Client: The target is acyl carrier protein from Methanomicrobiales.

Target sequence: MTCYDEKKIENIFCEVLGLPAREVTDSLSYNSCVHWDSLKHLQLVAMLEETFDIEIEMDDIIAMETFGKVKVILQKYLT

Starting binder: SMKFDRMFQLIEEILPDPKNAEALKFFLRRFQALPDRGAHNYLMKVLNDVDGKTTSPVIKGKIQEIKDLLTAVHEQWKIENGQ

Here is the predicted structure of the unmutated complex.
Amino acid sequence: MTCYDEKKIENIFCEVLGLPAREVTDSLSYNSCVHWDSLKHLQLVAMLEETFDIEIEMDDIIAMETFGKVKVILQKYLT
Amino acid sequence: SMKFDRMFQLIEEILPDPKNAEALKFFLRRFQALPDRGAHNYLMKVLNDVDGKTTSPVIKGKIQEIKDLLTAVHEQWKIENGQ
């Protein structure tokens, strides 16, 4: 995963969740972020799929529980 | 199909934010293409979370109708695919 790809993922999180970049850390999670609910999760996935022209498997969508996990999981699709 | 047309309509009625409605409809189109167990389970989870955020009996009733339609489609798919 390139630094460019990582920045695009970070920007998507900033836009969808309404957060500044400094708050989009690897530990940012559904349970600890008041703005990251199930509907926002759907928006994040849709935007990731569109941005990278990929289709993320359902099991992987469910596993994307933190920003760090999103980056790790996406490596399978970006290479 | 009549079930998917109804579900698309209900989504518009339960989600006033168009970004949320379009995101859920996008995943409903994925379910329409392959209504397997994984897709069914995920959409049910999302709808349960949406149900937990409202106190409106009207909205809760619409959410339940979507859930019932999703399950009917999944069960028919299982029959057609030998499951």

Every structure and binding outcome discussed here is computed rather than measured. What does F27M/V50W do?

Consultant: It is predicted to weaken binding, so the start remains the running best. Binder Phe27 touches target Leu42, Val45 and Ile61; Met27 keeps Leu42 but trades the others for Met58. Binder Trp50 meets target Leu39, as valine did. This variant cannot separate the two mutations.

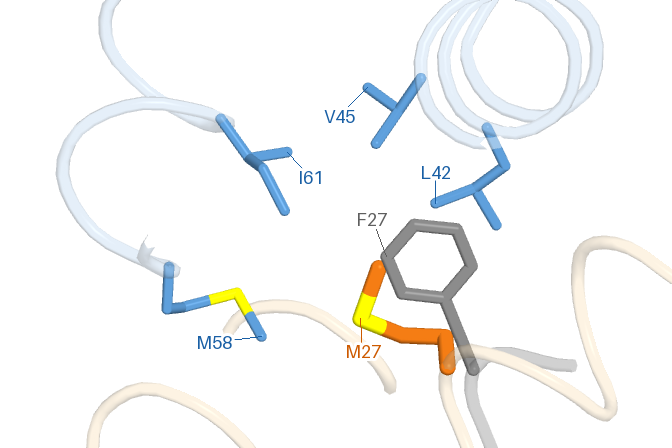
F27M beside target Leu42, Val45, Met58 and Ile61, with the old side chain gray, the new orange and target residues blue. Only one of the repeated predictions is pictured each time, with dashes for its possible hydrogen bonds; the text goes by what most predictions agree on, which may be fewer bonds.

Client: And F27L alone?

Consultant: Computed binding goes up sharply, making this the running best. Leu27, on the binder's second helix, rests against target Leu42 and Met58. Binder Phe26 gains target Leu42 and Val45, and binder Arg30 gains Met58. The compact leucine may let its neighbors settle onto this hydrophobic surface.

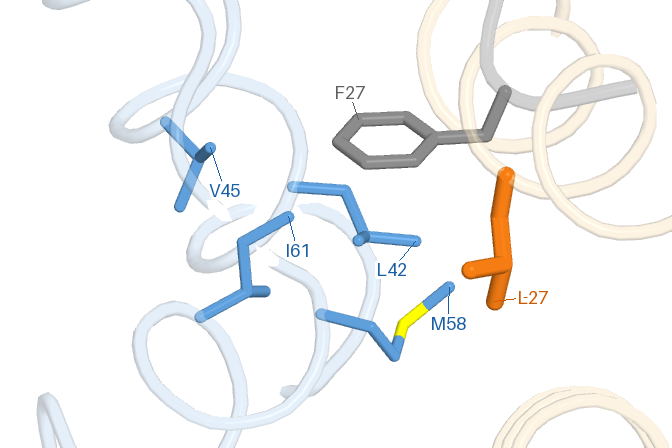
F27L with target Leu42, Val45, Met58 and Ile61.

Client: What about adding L15A/N20Q?

Consultant: Predicted binding is greatly reduced. Shortening binder Leu15 removes its contact with target Leu39. Binder Gln20 still touches Leu39 but lacks asparagine's hydrogen bond to target Gln43. Either loss could matter.

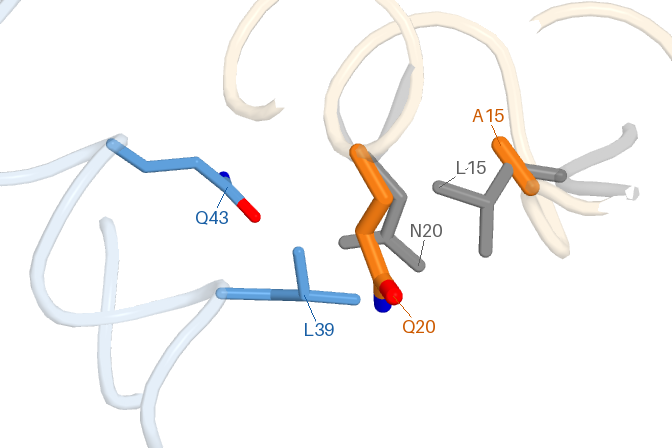
L15A/N20Q with target Leu39 and Gln43.

Client: How does R30M fare?

Consultant: Predicted binding is essentially unchanged, so arginine stays. Binder Arg30 forms a salt bridge with target Glu49 and a hydrogen bond to the Ile56 backbone. Methionine loses both, but keeps target Met58 and adds Ile61, so hydrophobic contact may compensate.

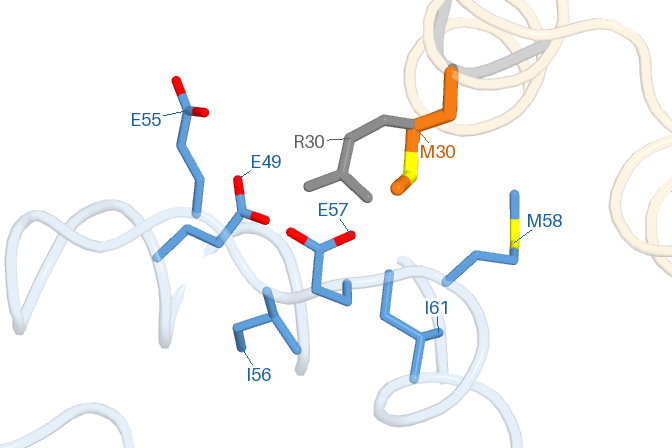
R30M with target Glu49, Ile56, Met58 and Ile61.

Client: And N20Y?

Consultant: It scores far below the running best. Binder Tyr20 touches target Leu39 and Gln43, but hydrogen bonds to Lys40 instead of Gln43. Binder Phe26 and Tyr42 lose hydrophobic contacts, and binder Asp36 nears the like-charged target Asp59. The bulky ring probably shifts the binder.

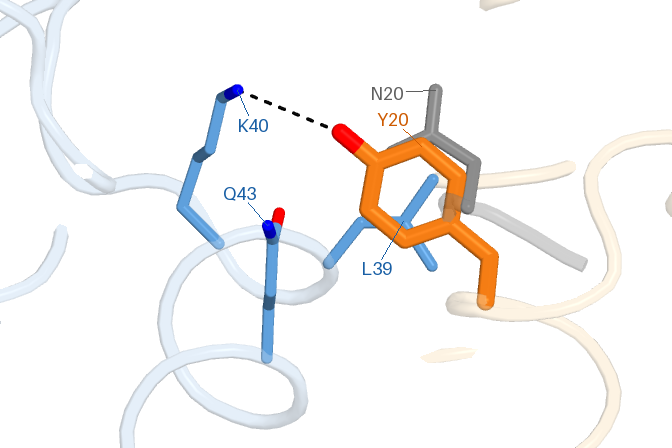
N20Y with target Leu39, Lys40 and Gln43.

Client: What happens with F26H/Y42H?

Consultant: Computed binding goes down steeply. Binder position 26 exchanges broad contact with target Leu42, Val45, Ala46, Glu49 and Ile61 for a hydrogen bond to Glu49. Binder position 42 keeps target Met58 but loses Ile61 and Ile62. Smaller, polar rings seem to cover this surface poorly.

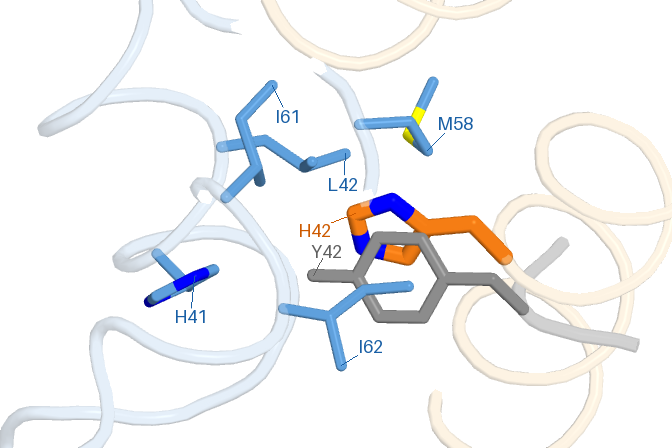
Y42H with target His41, Leu42, Met58, Ile61 and Ile62.

Client: And E12D/R30K?

Consultant: Predicted binding is improved, and both mutations join the running best. Binder Lys30 preserves arginine's links to target Glu49 and the Ile56 backbone, while lying against Ile61 rather than Met58. Binder position 12 has no stable target contact either way, so lysine is the likelier contributor, though it is not isolated.

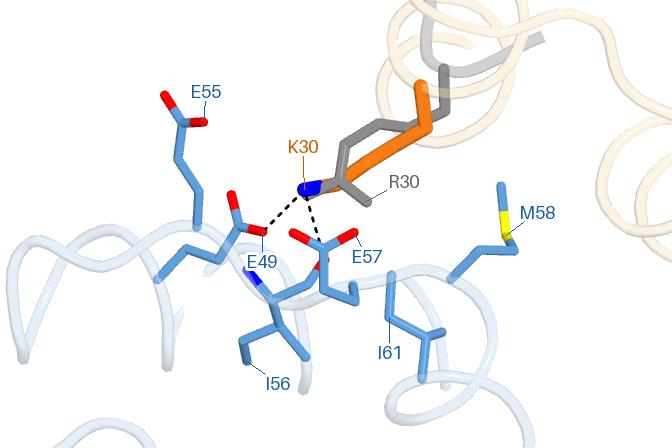
R30K with target Glu49, Ile56, Met58 and Ile61.

Client: What does K30N do?

Consultant: The predicted effect is strongly negative. Binder Asn30 touches target Met58 but loses Glu49, Ile56 and Ile61, while binder Phe26 slips off target Val45, Ala46 and Glu49. Since uncharged methionine is tolerated in place of arginine, the problem may be a chain too short and polar to replace the salt bridge with packing.

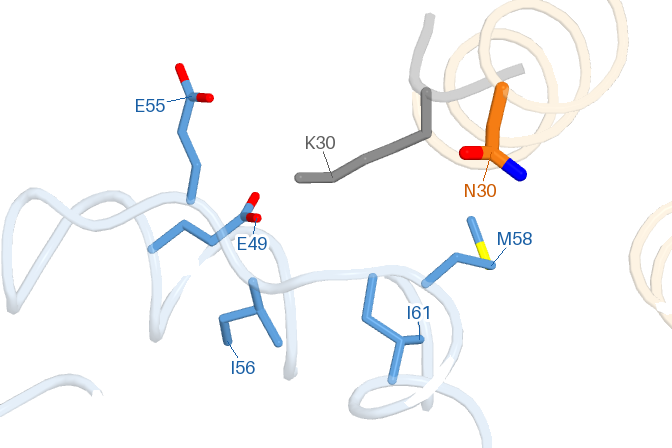
K30N with target Glu49, Ile56, Met58 and Ile61.

Client: How about K19R/F26I?

Consultant: It scores about level with the running best and is not kept. Binder Ile26 retains target Ala46 but loses Val45 and Glu49. Binder Arg19 leans on target Gln43, which lysine only grazed, but approaches the positive Lys40. New contacts from binder Leu24 to target Leu42 and binder Ala39 to target Met58 may offset the losses.

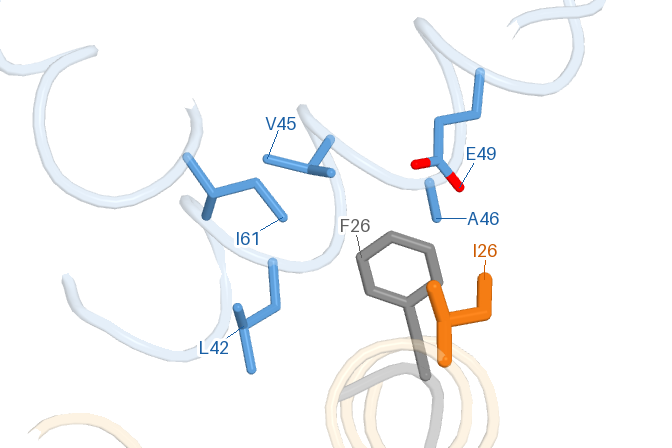
F26I with target Val45, Ala46 and Glu49.

Client: And M44I?

Consultant: Computed binding holds steady, and methionine stays. Neither side chain at this position in the binder's third helix makes lasting contact with the target.

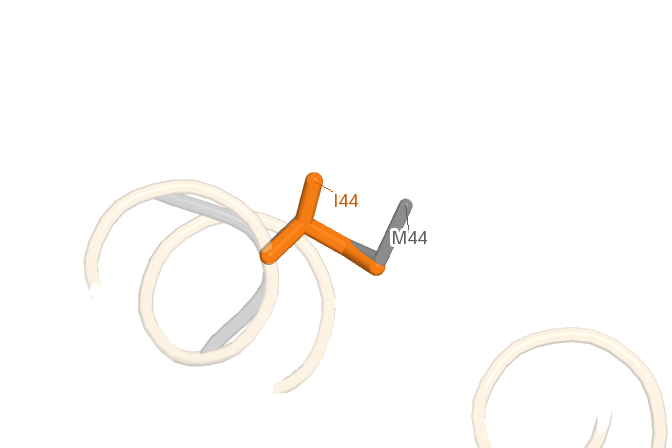
M44I, with no target residue near enough to draw.

Client: What about A23Y/L24F?

Consultant: This pair is predicted to weaken binding greatly. Binder Ala23 nestles against target Leu39, Leu42 and Gln43; tyrosine leaves Leu39 and reaches Ala46. Binder position 24 goes from grazing target Leu39 to touching Leu42. Meanwhile, binder Phe26 loses target Val45 and Ala46, and binder Tyr42 loses Met58, suggesting that the added bulk pries the surfaces apart.

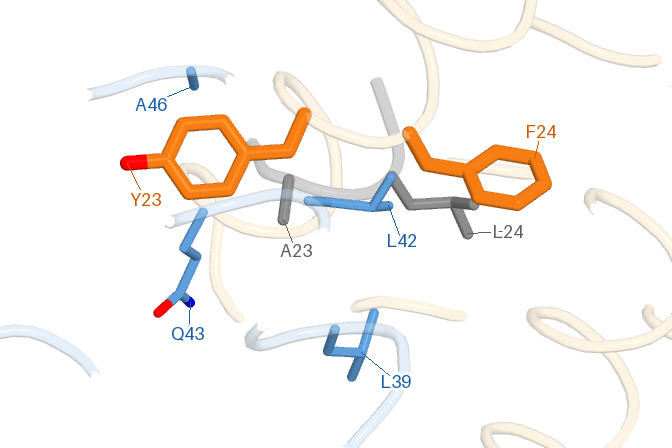
A23Y/L24F with target Leu39, Leu42, Gln43 and Ala46.

Client: And K30W/Y42V?

Consultant: It scores far below the running best. The mutations remove the binder lysine that pairs with target Glu49 and the tyrosine covering target Met58, Ile61 and Ile62. The prediction cannot place this binder reliably, so there are no new contacts to interpret.

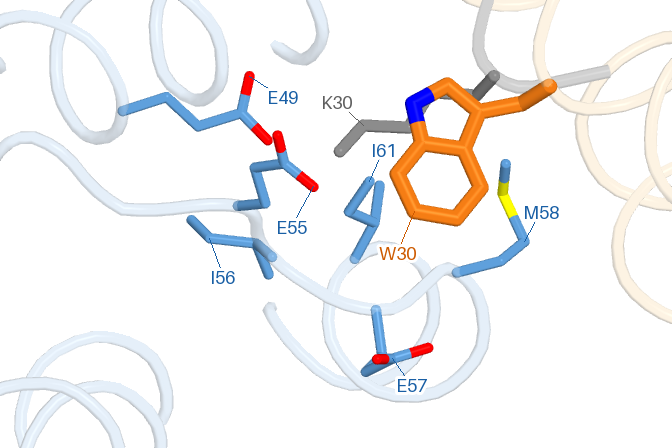
K30W with target Glu49, Ile56, Met58 and Ile61.

Client: What does L15M do?

Consultant: The predicted effect is roughly neutral, so leucine stays. Met15, in a binder loop, only brushes target Leu39, where leucine sits firmly. Some loosening here appears tolerable.

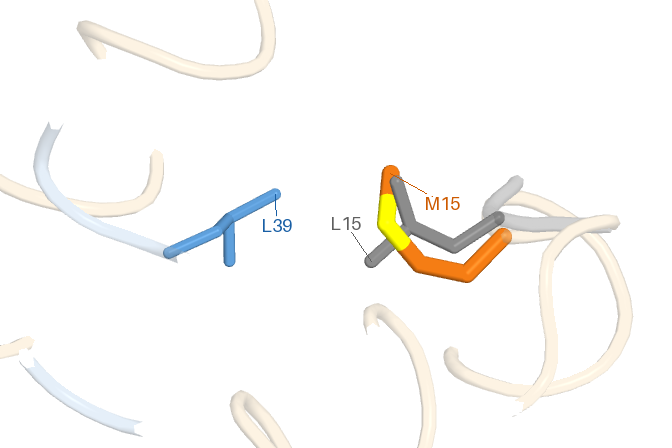
L15M with target Leu39.

Client: How does Y42V/K45I fare?

Consultant: Predicted binding is reduced. Binder Val42 keeps target Met58 and Ile62 but falls short of Ile61, and binder Ile45 cannot make lysine's hydrogen bond to target Tyr30. Either change could be responsible.

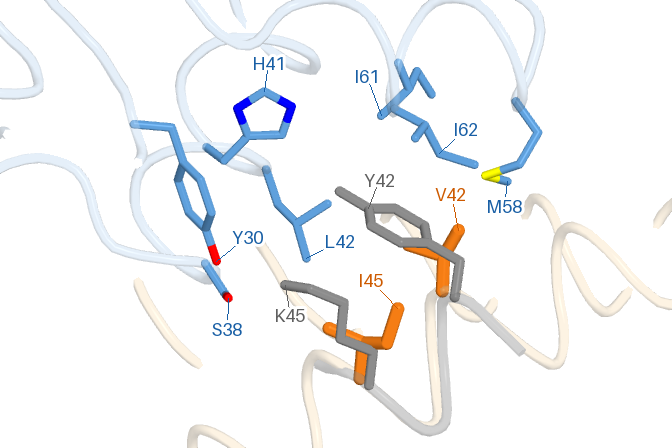
Y42V/K45I with target Tyr30, Met58, Ile61 and Ile62.

Client: And K30N/K45S?

Consultant: Computed binding goes down sharply. Binder Asn30 again trades target Glu49, Ile56 and Ile61 for Met58. Binder Ser45 loses the bond to target Tyr30 and just skims Ser38. K30N alone already costs heavily, so serine's share is unclear.

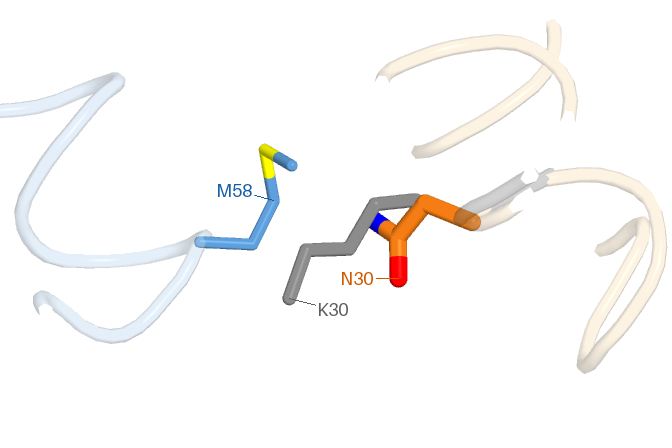
K30N with target Met58, the old binder laid onto the new pose.

Client: What about L34N?

Consultant: Predicted binding is about unchanged, and the mutation is not carried forward. This binder loop position has no consistent target contact as either leucine or asparagine.

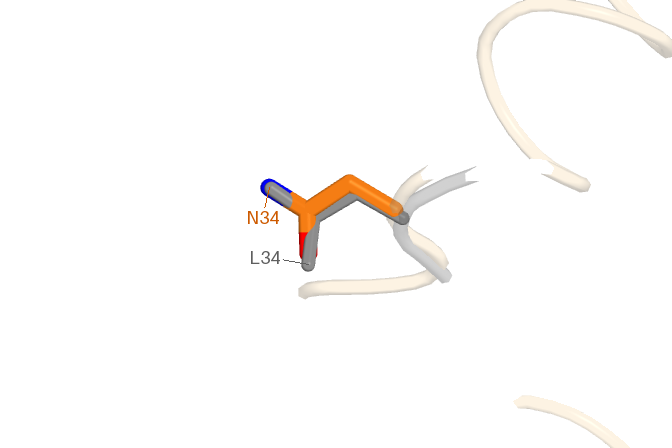
L34N, with no target residue within drawing distance.

Client: Which design is best overall?

Consultant: The one carrying E12D/F27L/R30K, which has a confidently modelled interface and predicted binding far above the start.

Final binder: SMKFDRMFQLIDEILPDPKNAEALKFLLRKFQALPDRGAHNYLMKVLNDVDGKTTSPVIKGKIQEIKDLLTAVHEQWKIENGQ

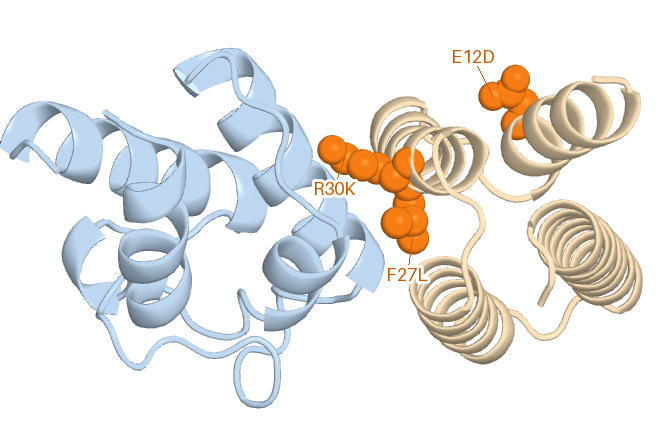
The final complex, with the target pale blue, the binder pale orange and side chains that differ from the start as orange spheres.

Client: What does this target want from a binder?

Consultant: The predictions favor closely fitted hydrophobic side chains with polar partners around them. Binder Leu27, Phe26 and Tyr42 together cover target Leu42, Val45, Met58, Ile61 and Ile62, and leucine over phenylalanine at 27 is the clearest single gain. Binder Leu15, Asn20, Ala23 and Val50 surround target Leu39, while binder Val46 meets Ser38 and Leu42.

At binder position 30 they favor a long, flexible chain such as lysine, which reaches both target Glu49 and Ile61. Binder Lys45, Asp49 and Lys53 add polar links to target Tyr30, Ser38 and Asp37, respectively, though no variant isolates their value.

The predictions disfavor tyrosine at binder position 20 and asparagine at 30. Paired mutations also suggest avoiding large rings at 23 and 24 together, histidines at 26 and 42 together, and valine at 42.